Mutating a nanobody against ribonuclease VapC

The target was the bacterial ribonuclease VapC: MAHARLRCSASASRTGQSRANHPRRPRRGPGRVSLYVDSSALLKRYIDEPGSAAAVEWLESDSDLITGRHTLVEVRRNLARLLRAPELARVKRAFGADLGSFGIVELDAATCELAATIAETSRVRSLDALHLGAAHRVGGSAIGFLTFDLLQAQAARALGFSVVGA

The starting nanobody, numbered sequentially along its chain, was: QVKLQQSGGGLVQPGGSLRLSCAASESIAFALKMGWYRQAPGNQRELVATIYFGGRLNYADSVKGRFTISRDNAKNTVYLQMNNLEPGDTAVYYCNLRLVRGEDPGTDYWGQGTQVTVSS

All structures and effects on binding were predicted by computer, not measured.

The first design carried F30->L, which is expected to enhance affinity. In CDR1, phenylalanine had rested against the target's S162 and V164, and leucine kept both partners. The smaller, branched side chain may fit this strand more comfortably while still covering the valine. This design became the reference.

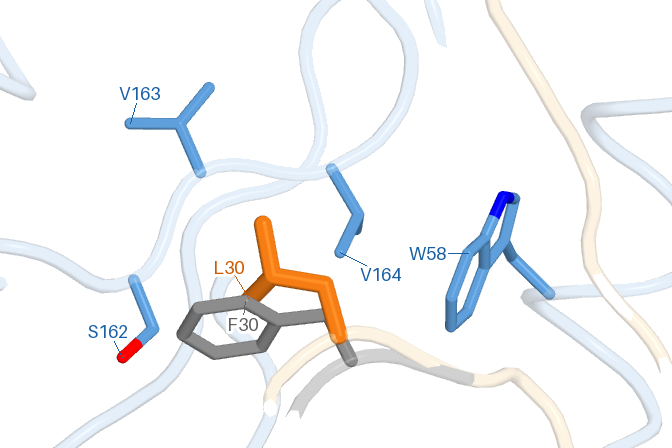
F30->L near target W58, S162, V163 and V164, with the old side chain gray, the new one orange and the target's residues blue. In every panel, a dashed line is a polar contact in that particular model; the text goes by what most predictions agree on, which may be fewer bonds.

Next came G54->S + N58->K in CDR2, expected to give a stronger binder. Glycine had used its backbone to hydrogen-bond with target R32 and V33. Serine kept those bonds, added others to R32 and the backbone of target D62, and nestled against target S63. Nearby, the nanobody's Y52 shifted from target S61 to D62, and its R56 met target R32. The new K58 made no lasting contact, so serine seems the likelier contributor, though it was not tested alone. Both mutations were carried forward.

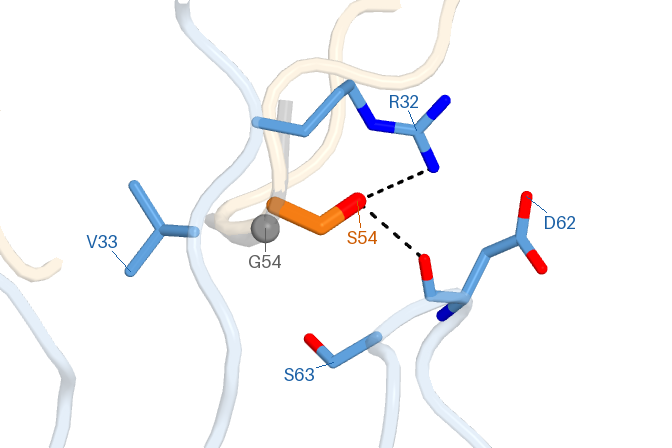
G54->S with target R32, V33, D62 and S63.

F53->Y + E103->D is expected to reduce affinity sharply. The nanobody's F53 had sat among target V33, W58, G144 and V164, and tyrosine lost G144. In CDR3, E103 had reached target P50 and G51, whereas the shorter aspartate reached only P50. The nanobody's Y52 also left target D62. A hydroxyl may be unwelcome in that largely hydrophobic patch, but either mutation could be responsible.

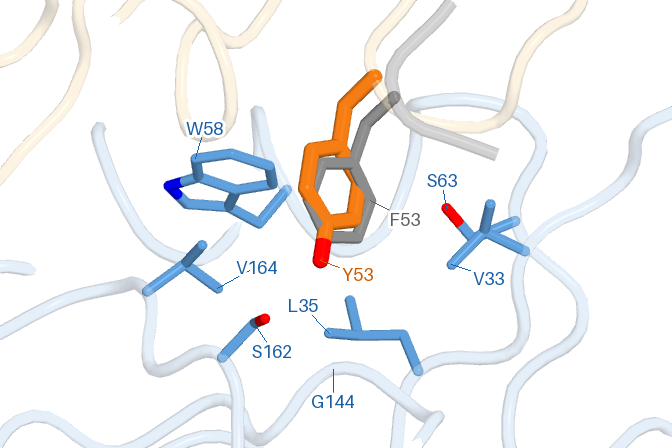
F53->Y among target residues including V33, W58, G144 and V164.

With S54->R + V100->P + D104->P, the nanobody is expected to be a much weaker binder. It could not be placed reliably on the target. In the reference, S54 had made several hydrogen bonds, V100 had lain against the target's helix at A54, E57 and W58, and D104 had only grazed A54. Arginine's bulk or two prolines constraining CDR3 could have disrupted that arrangement.

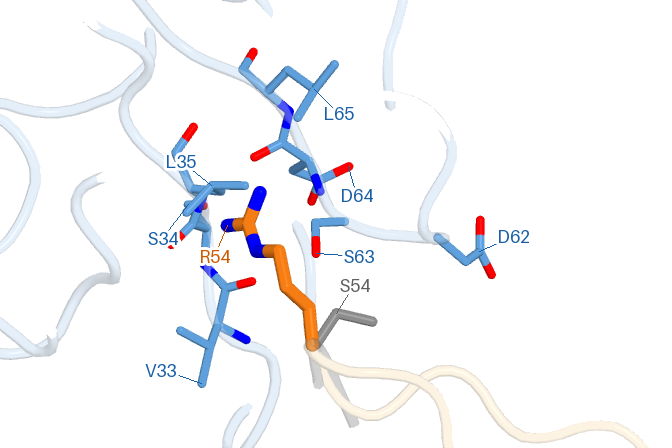
S54->R, laid onto the earlier design's pose, near target V33, D62 and S63.

The design with M34->A + L57->T + D104->E is expected to be a stronger binder. The contacts at these positions did not explain why: nanobody residues 34 and 57 had no stable contact with the target before or after, and 104 just brushed target A54 either way. An indirect effect on loop shape is possible. All three mutations joined the reference.

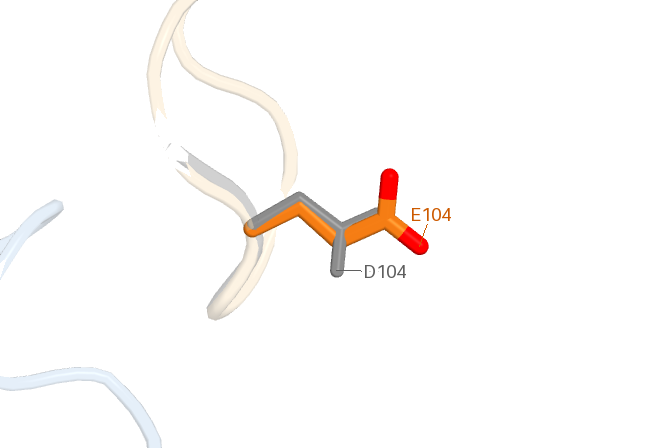
D104->E, with no target residue close enough to be drawn.

S54->N + E103->A is expected to reduce affinity greatly. Asparagine preserved serine's hydrogen bonds to the backbones of target V33 and D62, along with its contact with target S63. Alanine, however, gave up glutamate's hold on target P50 and G51 for glancing contacts with G51, A54, F148 and G165. That points toward position 103, although the larger asparagine may have carried its own cost.

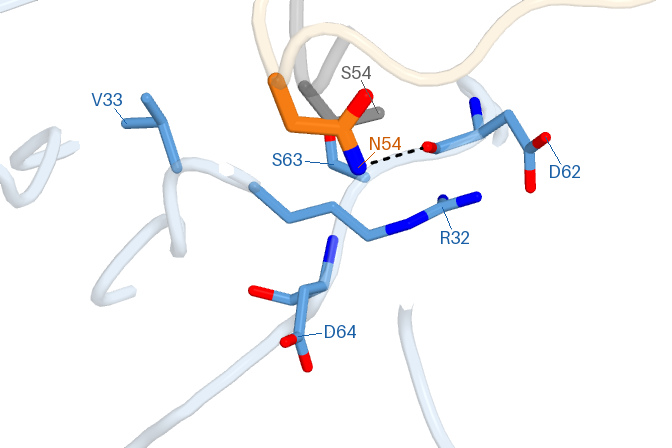
S54->N with target R32, V33, D62, S63 and D64.

Combining A31->M + S54->R is expected to make a far weaker binder. Methionine, like alanine, only skimmed target W58. Arginine leaned on target V33 but lost serine's hydrogen bonds and its contact with target S63, while the nanobody's R56 parted from target R32. A long, positive side chain probably fits poorly where the two backbones come so close.

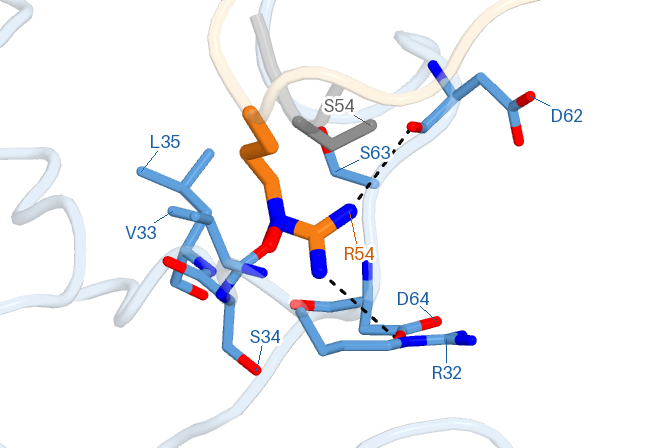
S54->R near target R32, V33, D62 and S63.

On its own, S54->A is expected to reduce affinity. Alanine retained the backbone hydrogen bond with target V33 and sat against V33 and S63, but the bond to the backbone of target D62 disappeared. Since alanine is serine without the hydroxyl, this suggests that the hydroxyl itself helps and that small size alone is not enough.

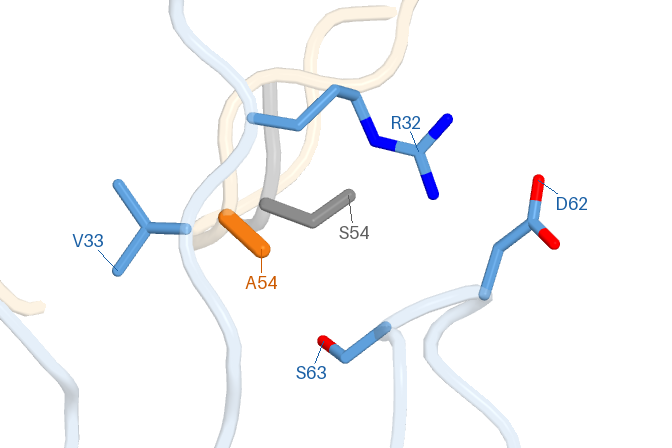
S54->A with target R32, V33, D62 and S63.

The next design, K58->D + E104->D + P105->G, is expected to be a much weaker binder. In the current reference, the nanobody's K58 formed a salt bridge with target D62, and aspartate replaced that attraction with two neighboring negative charges. Positions 104 and 105 touched the target's helix only lightly, before and after. Repulsion is a plausible cause, though swapping rigid proline for glycine may also have loosened CDR3.

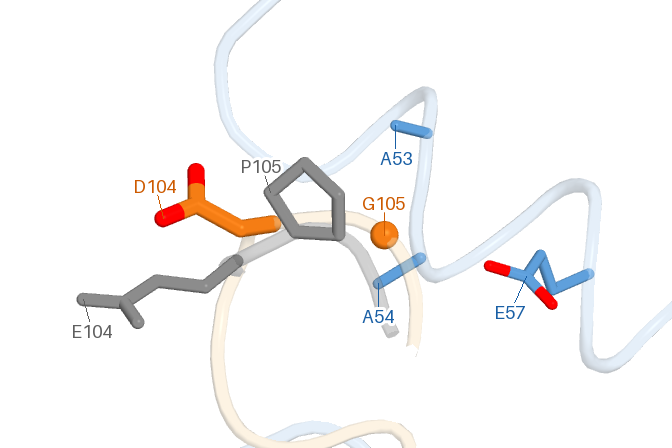
P105->G and E104->D beside target A53, A54 and E57.

Y52->R + S54->G is expected to reduce affinity. Tyrosine had rested on target D62, and arginine kept that contact while adding a salt bridge to it and reaching target S61. Glycine held the backbone bond with target V33 but lost serine's links to D62 and S63, although the nanobody's R56 picked up a bond to the D62 backbone. The new contacts apparently did not make up for what serine or tyrosine had provided.

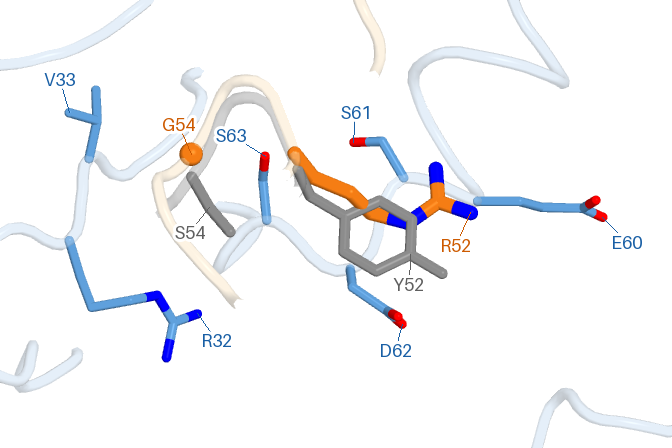
S54->G and Y52->R near target V33, S61, D62 and S63.

For E103->A + E104->D, the expected result is a weaker binder. Alanine again traded glutamate's contact with target P50 and G51 for a few faint ones, while position 104 stayed at the fringe of target A54. The drop was smaller than when E103->A accompanied S54->N, hinting that asparagine had been costly too, though neither design isolated it.

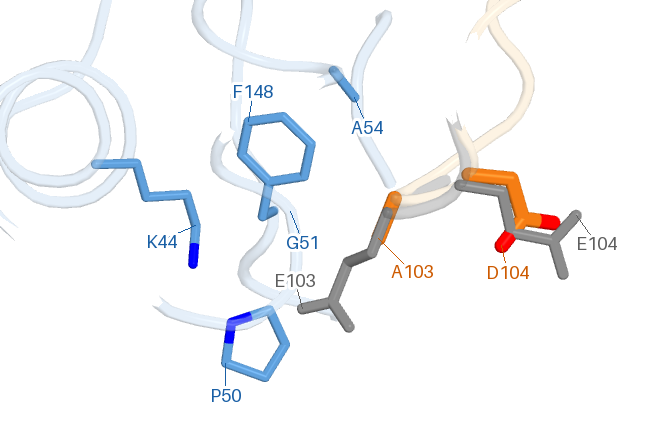
E103->A and E104->D with target K44, P50, G51, A54 and F148.

S54->M + G106->P is expected to reduce affinity severely. No dependable model of the complex emerged, so only the old contacts offer clues. Methionine lacks the hydroxyl that serine offered target D62. The nanobody's G106 had hydrogen-bonded through its backbone to target E57, and proline, which restricts the backbone and has no amide hydrogen, could prevent that bond.

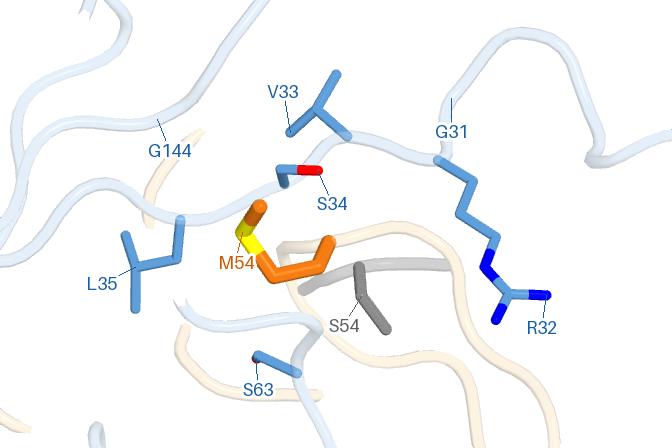
S54->M near target R32, V33, L35 and S63.

A design bearing F53->H + R101->I is expected to be a far weaker binder, and its position on the target was also uncertain. In the reference, F53 had pressed against target W58, G144 and V164, whereas R101 had no persistent partner. The smaller, more polar histidine may suit that patch poorly, but an effect of isoleucine on CDR3 cannot be excluded.

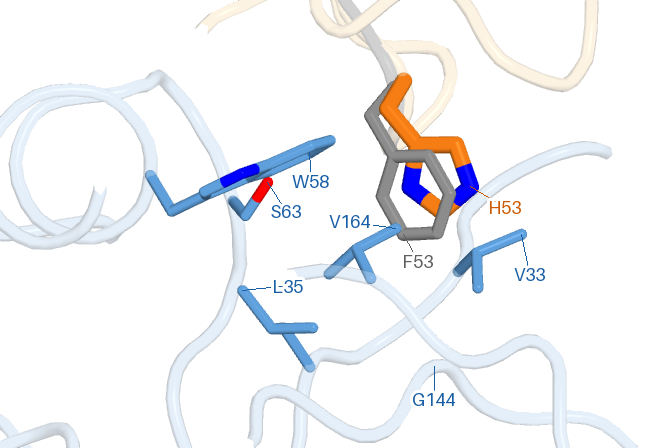
F53->H, laid onto the earlier design's pose, near target V33, W58, G144 and V164.

The single mutation R98->N is expected to reduce affinity by a wide margin. This CDR3 arginine had formed a salt bridge with target E57, and the short, neutral asparagine found no stable partner. The nanobody's R56 gained a hydrogen bond to the backbone of target D62, evidently too little to compensate. With no other mutation involved, the lost charge pair is the likeliest explanation.

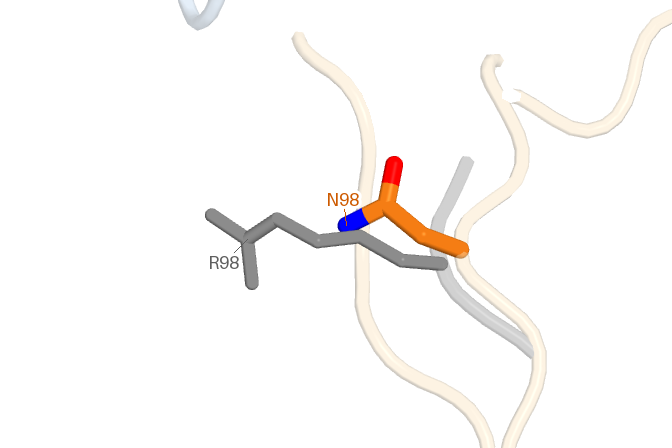
R98->N, with the old binder laid onto the new pose and no target residue close enough to be drawn.

L30->F + F53->Y is expected to yield a much weaker binder. Both positions landed on a different part of the target. Residue 30 left target S162 and V164 for V105 and R137. Residue 53 left target W58, G144 and V164 for I66, G103, I104, V105 and V138, hydrogen-bonding to the I104 backbone. Because F30 had occupied the original site in the starting design, tyrosine is the more likely cause of the move, though the two may have acted together.

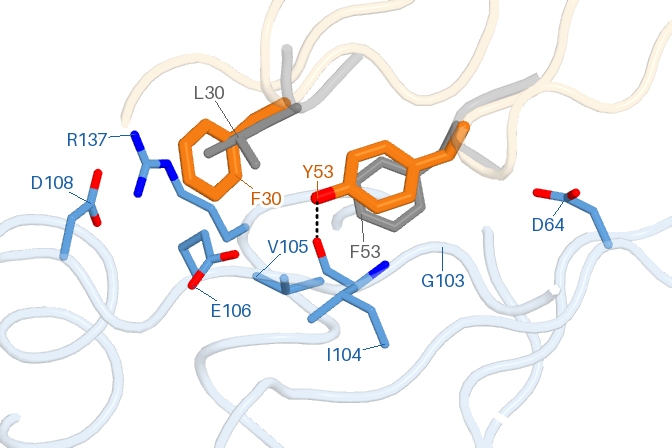
F53->Y and L30->F, with the old binder laid onto the new pose, near target G103, I104, V105 and R137.

Together, L32->F + G102->D are expected to reduce affinity steeply. The model settled on no convincing placement. The nanobody's L32 had fitted against target E57 and W58, and its G102 had made a backbone-to-backbone hydrogen bond with target G165. Phenylalanine may have crowded the helix, or aspartate may have hindered the close approach that glycine allowed.

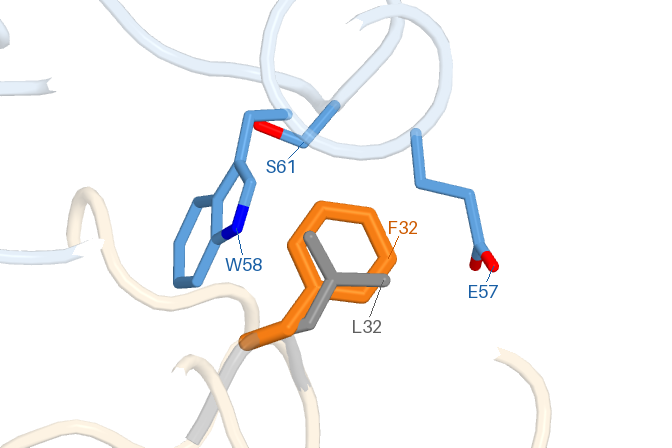
L32->F, laid onto the earlier design's pose, beside target E57, W58 and S61.

The best design overall carried F30->L + M34->A + G54->S + L57->T + N58->K + D104->E, and it is expected to be a much stronger binder than the starting nanobody. Its sequence was: QVKLQQSGGGLVQPGGSLRLSCAASESIALALKAGWYRQAPGNQRELVATIYFSGRTKYADSVKGRFTISRDNAKNTVYLQMNNLEPGDTAVYYCNLRLVRGEEPGTDYWGQGTQVTVSS

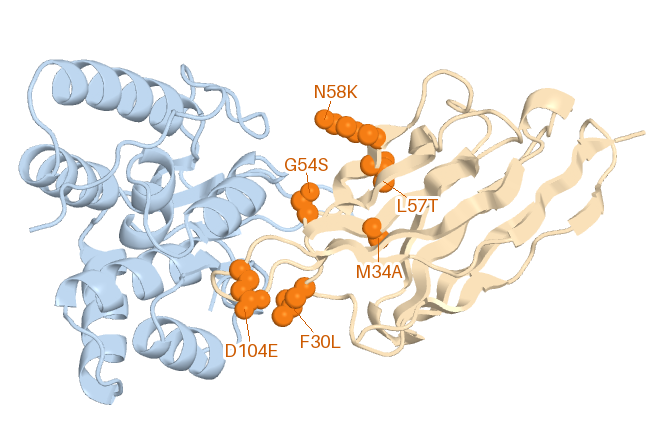
The whole final complex, with the target pale blue, the nanobody pale orange and the side chains that differ from the start as orange spheres.

Against VapC, the predictions favor a binder that covers the surface around target W58 and V164 with hydrophobic side chains: leucine at 30 and 32, phenylalanine at 53 and valine at 100. They favor positive charges facing the target's acids, most clearly R98 opposite E57, with R56 and K58 opposite D62. Binder position 54 did best as serine, small enough to let its backbone pair with target V33 while its hydroxyl reaches the D62 backbone. In CDR3, the preferred design kept E103 against target P50 and G51, and glycines at 102 and 106 for backbone bonds to target G165 and E57.

The predictions argue most directly against losing the binder's R98 or its S54 hydroxyl. With less certainty, because these mutations came in combinations, they also disfavor a more polar ring at 53, bulk at 32 or 54, an acid at 58 or 102, a shorter side chain at 103, and new prolines in CDR3.